Tuning a minibinder against a NuiA-like protein

Target sequence: MELQPEHYELAIALSAIEGAMAGLWYPSESDALVSLVIYADPLPDTEALAHKLGAGEEHLEIRPAETFFRPVLNNPYWASEQGGHLAQKFANLRDVLETHLEDIHSIRVGVVNVTVYLLGRHSSGCFLGACTHVVET

Starting minibinder sequence: SREEKEEALAELARDLLEALQIEDEEEQEREIKRIAEENGFDFDKLVRAILIELDGMLYIILIIDEDGERYLLTYNVEEGSHVFFNEDEYNN

This is the structural model for those sequences.
Amino acid sequence: MELQPEHYELAIALSAIEGAMAGLWYPSESDALVSLVIYADPLPDTEALAHKLGAGEEHLEIRPAETFFRPVLNNPYWASEQGGHLAQKFANLRDVLETHLEDIHSIRVGVVNVTVYLLGRHSSGCFLGACTHVVET
Amino acid sequence: SREEKEEALAELARDLLEALQIEDEEEQEREIKRIAEENGFDFDKLVRAILIELDGMLYIILIIDEDGERYLLTYNVEEGSHVFFNEDEYNN
Repeated sequence: MELQPEHYELAIALSAIEGAMAGLWYPSESDALVSLVIYADPLPDTEALAHKLGAGEEHLEIRPAETFFRPVLNNPYWASEQGGHLAQKFANLRDVLETHLEDIHSIRVGVVNVTVYLLGRHSSGCFLGACTHVVET
Repeated sequence: SREEKEEALAELARDLLEALQIEDEEEQEREIKRIAEENGFDFDKLVRAILIELDGMLYIILIIDEDGERYLLTYNVEEGSHVFFNEDEYNN
């Protein structure tokens, strides 16, 4: 007898990604928590999603996924015990996202108080990933 | 037991349908907490409760963490059916 789980693969991806970001914060002036976001709207690509997320804002930018990770992964302080091994946690988040998602991009919305998304497409058709906030002055 | 947890989560999913449609995030969280506690769940162990439309069908996904073990339930709102599993069972 074979079980045919319907859409349980999305639940698995959500659980894995949530676990990889639990308690995680993004280093900036604000040190905001990283939270999970999901968008199931029938959007054709990342550009369409970005325009929806950036609606009503003065600035919208799509960046390669590595630009989200670079400030944490390339700073030795975040690899250290004093920095809480944050680089290793972000490397794990990257690996988990790459396991479950395709075409991962960073999306930045706003000026000074910037909402930063890191989103890719899951095989279910939805966009899934991370959201945080940075202050850039 | 596993069967009791499965039934309890399926009932919780059914009871959360209206709360998950609340647009105000603070109000939604208060209602989810109220309903979870009425169903006997510790709200702090509820990792994720979401309502999502996939392929034209509406689903509720619940993830709970009990002492480092993750239990997942996907509830199909239209069919009234669900899939429940422990995360370890899926990975084996």

The target was a sugar-non-specific nuclease inhibitor NuiA-like protein from Cyanobacteriota. Its site ran along a helix bearing His7, Tyr8, Leu10, Ala11, Ile12, Leu14, Ser15 and Glu18, flanked by Met1 and Leu3 and by strand residues Leu36, Ile38 and Cys126. The 92-residue binder covered it with four strands and nearby loops. All structures and binding changes here came from prediction, not measurement. Each variant carried its mutations on the best binder so far, the working design.

Glu53Leu/Ile61Val was disfavored by the calculation. In the second strand, Ile61 had touched the target's Leu10, Ala11 and Leu14, whereas the shorter valine reached only Ala11. First-strand position 53 merely grazed the target's Ala40 either way. Thinner hydrophobic packing was a plausible cause, though the binder's Arg48 also lost its salt bridge to the target's Glu18, which Arg70 took over.

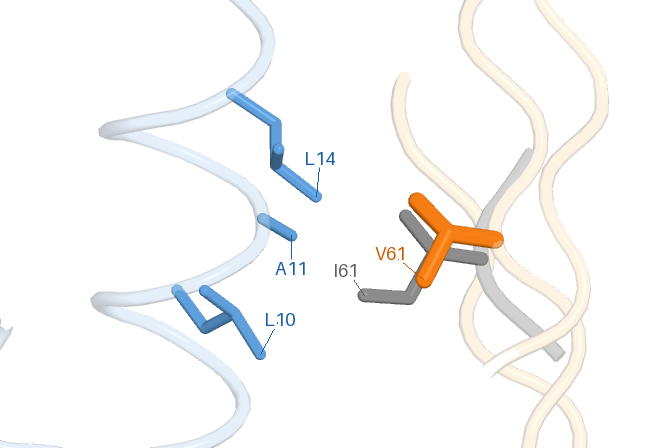
Ile61Val beside Leu10, Ala11 and Leu14, with the old side chain gray, the new one orange and target residues blue. In every panel, a dashed line is a polar contact in that particular model; only those that persist from model to model count as bonds in the text.

Leu54Ile/Glu87Ile was expected to be a much weaker binder, and no reliable complex emerged. First-strand Leu54 had rested against the target's His7 and Leu10, while loop residue Glu87 had hydrogen-bonded to its Ser15. Moving the branch point at 54 may have spoiled the fit, and isoleucine at 87 could not supply that bond.

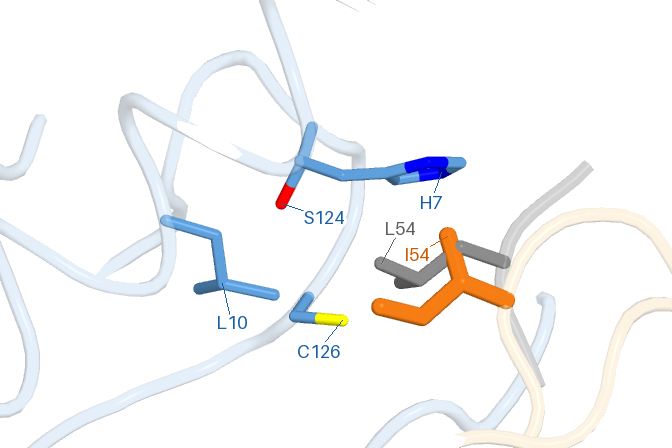
Leu54Ile near the target's His7, Leu10, Ser124 and Cys126.

The calculation strongly disfavored Ile61Leu/Tyr90Gln. Leucine kept only Leu10 of the three target partners at position 61. In a loop, Tyr90 had lain against the target's Tyr8 and Ile12, which glutamine scarcely reached. Two hydrophobic patches thinned at once, so either could have been responsible.

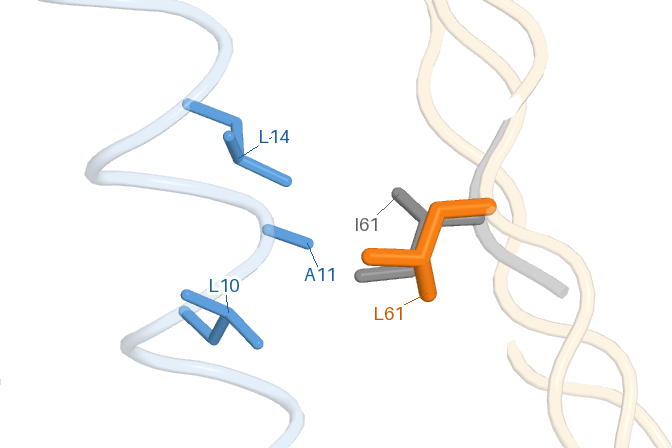
Ile61Leu with the target's Leu10, Ala11 and Leu14.

Ile50Val left predicted binding about unchanged. This first-strand isoleucine had packed against the target's Ile38, and valine only brushed Ile38 and Leu14. One methyl group seemed dispensable here, but Ile50 was retained.

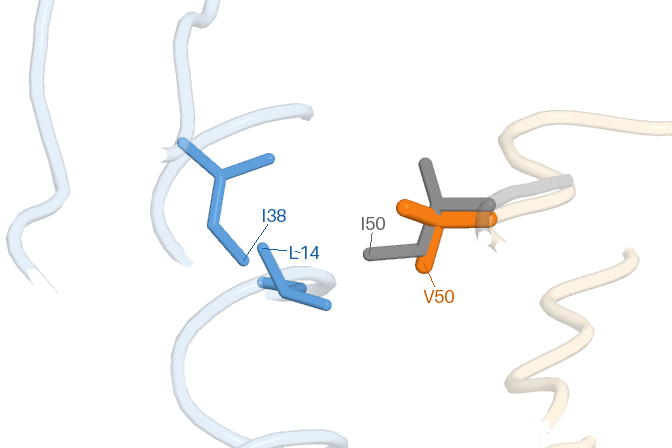
Ile50Val next to the target's Leu14 and Ile38.

With Arg70Asn/Glu87Trp, expected binding fell sharply and the complex could not be placed with confidence. Third-strand Arg70 had made hydrogen bonds to the target's Ser15, including its backbone, and Glu87 had bonded to the same serine. A short asparagine and a bulky tryptophan probably could not rebuild this network.

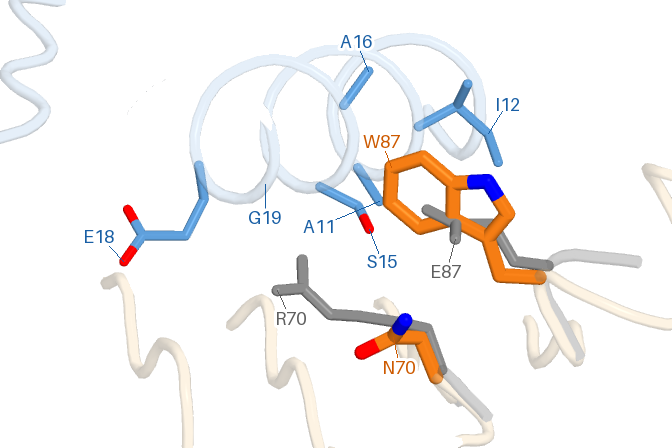
Arg70Asn/Glu87Trp laid onto the earlier design's pose, near the target's Ile12, Ser15 and Glu18.

Ile61Pro was heavily disfavored by the calculation and gave no dependable pose. Proline lacks the backbone amide hydrogen used in strand pairing, so it may have distorted the sheet as well as giving up isoleucine's reach to the target's Leu10, Ala11 and Leu14.

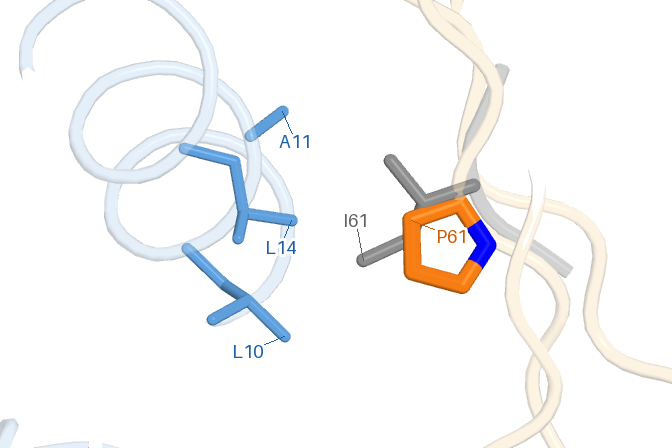
Ile61Pro facing the target's Leu10, Ala11 and Leu14.

Thr74Ile was expected to be a stronger binder. The third-strand threonine had only skimmed the target's His7, Tyr8 and Ala11, while isoleucine settled against Leu3 and Ala11. The binder's Asn76 and Val83 also reached the target's Met1, although Tyr59 lost its hydrogen bond to the target's His7. Exchanging a hydroxyl for more hydrocarbon apparently suited this nonpolar patch, and the variant became the working design.

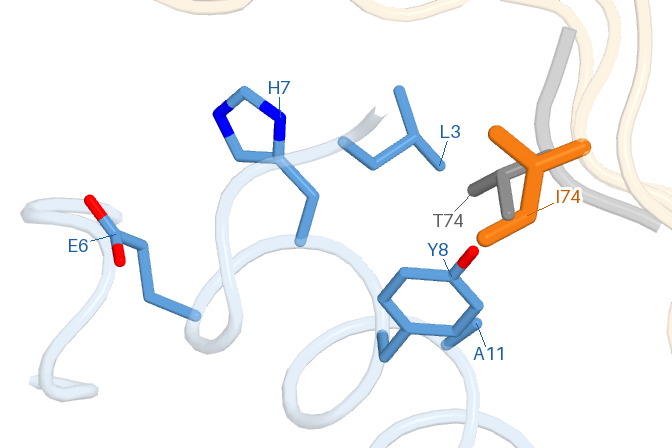
Thr74Ile among the target's Leu3, His7, Tyr8 and Ala11.

Ile52Phe/Leu72Ser was expected to bind far more weakly. In the first strand, phenylalanine exchanged isoleucine's contact with the target's Ala40 for His7 and Leu10, and neighboring Leu54 lost its hold on that Leu10, suggesting crowding. Third-strand Leu72 had covered the target's Ala11 and Ile12, but serine hardly met Ala11, leaving a polar group by a nonpolar surface.

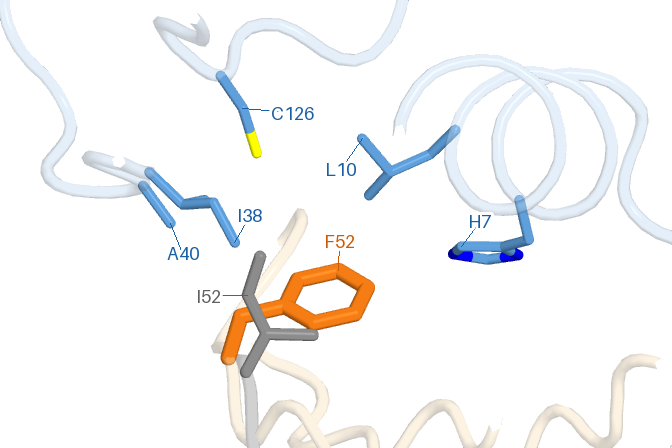
Ile52Phe with the target's His7, Leu10, Ile38 and Ala40.

His82Tyr/Phe85Trp, both in the fourth strand, was strongly disfavored by the calculation. Position 82 stayed at the fringe of the target's Met1. Phe85 had packed against the target's Tyr8 and Ile12, and tryptophan kept Tyr8 but traded Ile12 for Ala11. The larger ring may have fitted this surface less well.

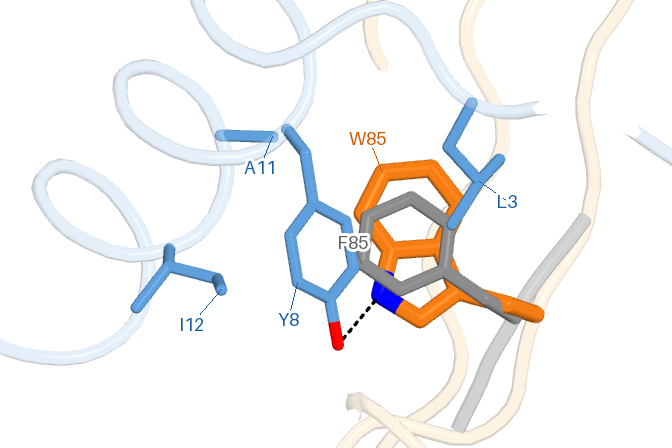
Phe85Trp beside the target's Tyr8, Ala11 and Ile12.

The calculation was essentially indifferent to Arg14Lys, in the binder's first helix. Neither positively charged side chain had a lasting contact with the target. A hydrogen bond from the binder's Asp55 to the target's His7 disappeared without evident cost, and Arg14 was kept.

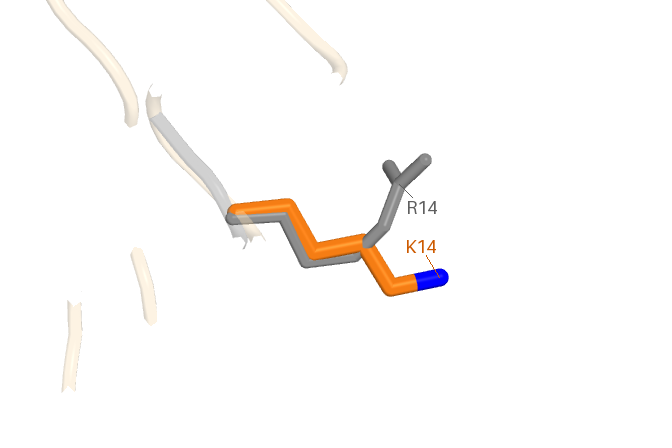
Arg14Lys on the binder, with no target residue close enough to be drawn.

Asn76Ala/Phe85Tyr gave a much weaker expected binder. Alanine in the third strand gave up asparagine's contact with the target's Met1, and tyrosine at 85 held Tyr8 but lost Ile12. Both replacements of Phe85 thus lost the target's Ile12, hinting that this contact mattered, although neither was tested alone.

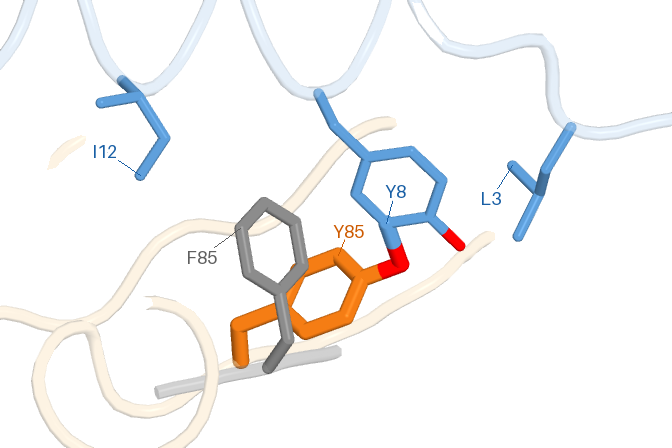
Phe85Tyr near the target's Leu3, Tyr8 and Ile12.

Arg48Val/Glu87Ile was favored by the calculation. First-strand Arg48 had by now been touching only the target's Leu36, and valine lay against Glu18 instead. Ile87 exchanged the hydrogen bond to the target's Ser15 for packing on Ile12, while the binder's Ile52 gained the target's Ile38 and Cys126. Added nonpolar contact probably helped, and both mutations entered the working design. Since Glu87Ile was tolerated here, its earlier result may have reflected Leu54Ile or the different background.

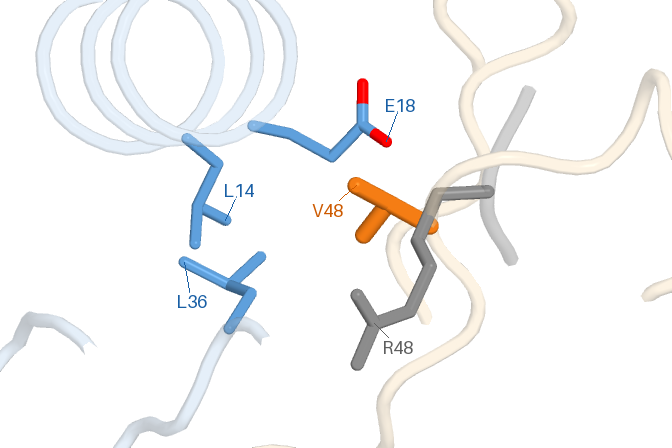
Arg48Val with the target's Leu14, Glu18 and Leu36.

Expected binding dropped steeply for Ile63Leu/Glu79Asp, which yielded no trustworthy pose. Second-strand Ile63 had sat against the target's Leu14 and Ser15, whereas loop residue Glu79 had only grazed its Met1. That made position 63 the likelier cause, perhaps because leucine branches farther from the backbone and fills space differently.

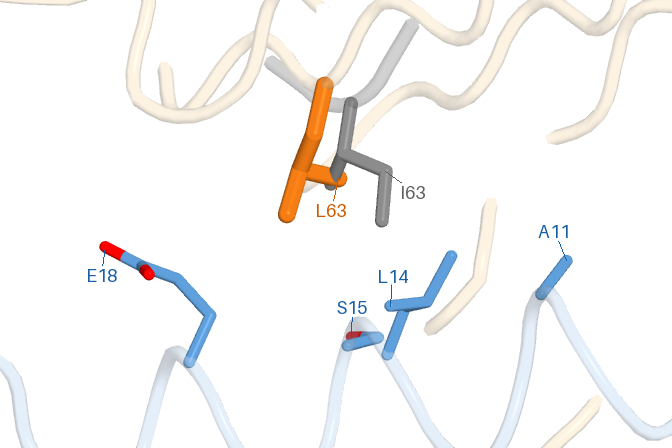
Ile63Leu beside the target's Ala11, Leu14, Ser15 and Glu18.

Ile52Ala/Arg70Asn was greatly disfavored by the calculation, again without a convincing complex. Ile52 had spanned the target's Ile38, Ala40 and Cys126, and Arg70 had combined its bonds to Ser15 with a salt bridge to the target's Glu18. Shortening both presumably removed a hydrophobic anchor and a polar one together.

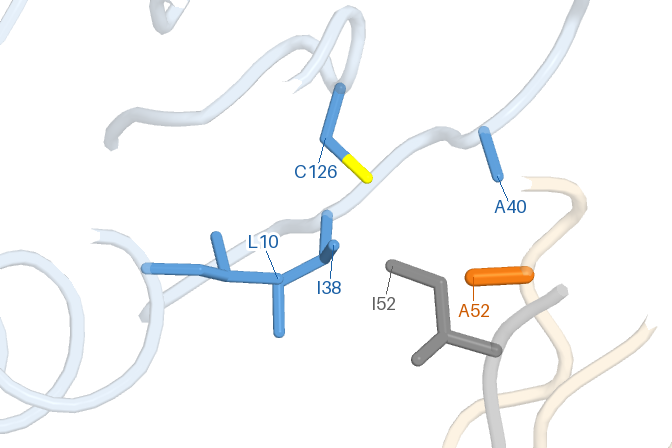
Ile52Ala near the target's Leu10, Ile38, Ala40 and Cys126.

Ile50Tyr/Ile61Val was expected to be a far weaker binder, and its placement was uncertain. Both isoleucines had met the target's Leu14, with Ile50 also touching Ile38. Tyrosine may have been too large for that space, but Ile61Val had already appeared in a disfavored pair and could have contributed.

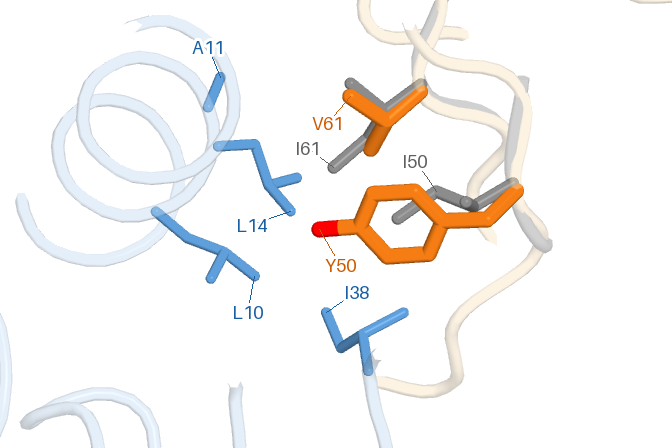
Ile50Tyr/Ile61Val laid onto the earlier design's pose, with the target's Leu10, Ala11, Leu14 and Ile38.

The calculation favored Ile63Val/Leu72Ala. Valine kept the target's Ser15 but released Leu14, and alanine only brushed the Ala11 that leucine had packed against. Meanwhile the binder's Val48 gained the target's Leu14, and Ile61 regained Ala11. Smaller side chains may have let the sheet settle more snugly on the helix, which also suggested that size alone did not explain the earlier Leu72Ser pair. This became the working design.

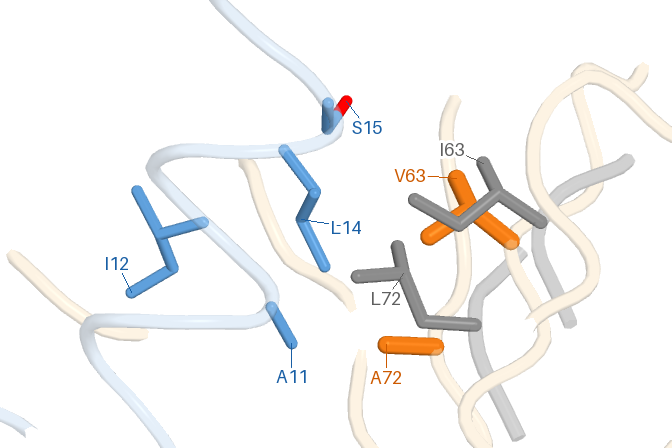
Ile63Val/Leu72Ala facing the target's Ala11, Ile12, Leu14 and Ser15.

Tyr90Phe was expected to bind about equally well. Both rings lay against the target's Tyr8 and Ile12, implying that the hydroxyl added little. Tyr90 stayed.

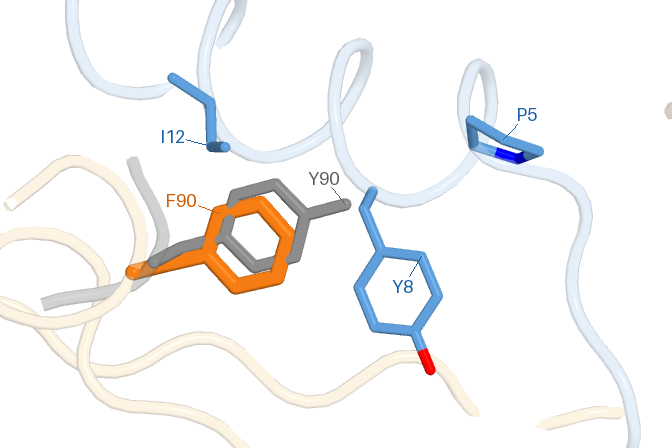
Tyr90Phe with the target's Pro5, Tyr8 and Ile12.

Val48Leu/Val83Ala was disfavored by the calculation. Leucine kept the target's Leu14 but lost Glu18, while alanine in the fourth strand kept Leu3 and Tyr8 but lost Met1. The binder's Val47, Ile50 and Ile52 also shed contacts, so the interface appeared to loosen beyond the mutated positions.

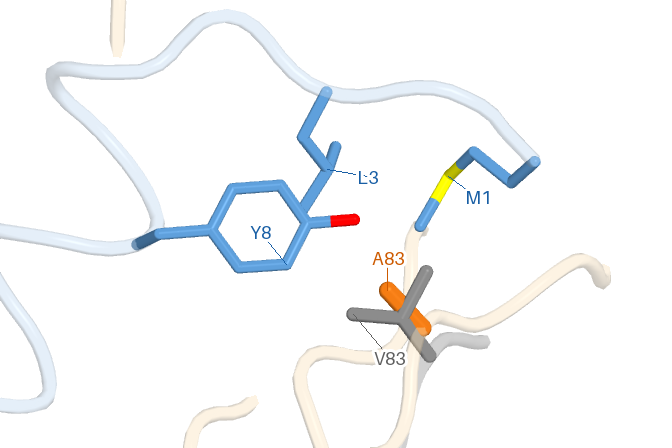
Val83Ala near the target's Met1, Leu3 and Tyr8.

The best design overall carried Arg48Val/Ile63Val/Leu72Ala/Thr74Ile/Glu87Ile. It had a confidently modeled interface and was expected to be a much stronger binder than the starting design.

Final sequence: SREEKEEALAELARDLLEALQIEDEEEQEREIKRIAEENGFDFDKLVVAILIELDGMLYIILVIDEDGERYALIYNVEEGSHVFFNIDEYNN

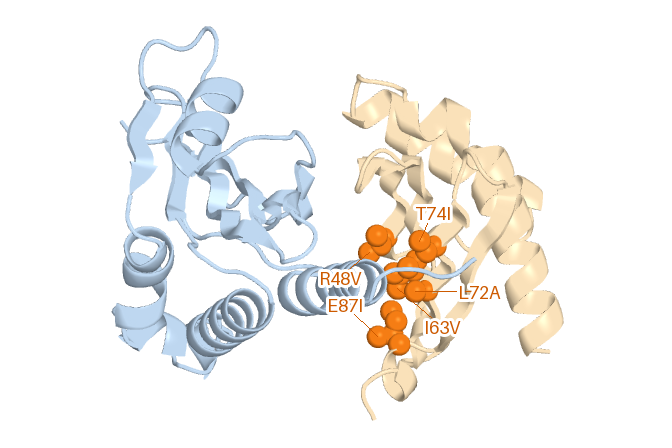
The final complex, with the target pale blue, the binder pale orange and side chains that differ from the start as orange spheres.

For this target, the predictions favored a closely fitted hydrophobic sheet. Binder Val48, Ile50, Ile52, Leu54 and Ile61 covered the target's Leu10, Leu14 and adjoining strand surface, with valine also tolerated at 50. Binder Ile74 and Val83 engaged the region around the target's Leu3, and Phe85, Ile87 and a tyrosine or phenylalanine at 90 surrounded its Ile12. Small nonpolar residues at 63 and 72 were preferred as a pair, and Arg70 provided the long, charged link to the target's Ser15 and Glu18.

The predictions argued against proline at binder position 61. More tentatively, since these mutations came in pairs, they discouraged other replacements of Ile61, shortening Arg70, aromatics at 50 or 52, alanine at 52 or 83, larger rings at 85, glutamine at 90, and swapping leucine and isoleucine at 54 or 63. Side-chain shape appeared to matter as much as hydrophobicity.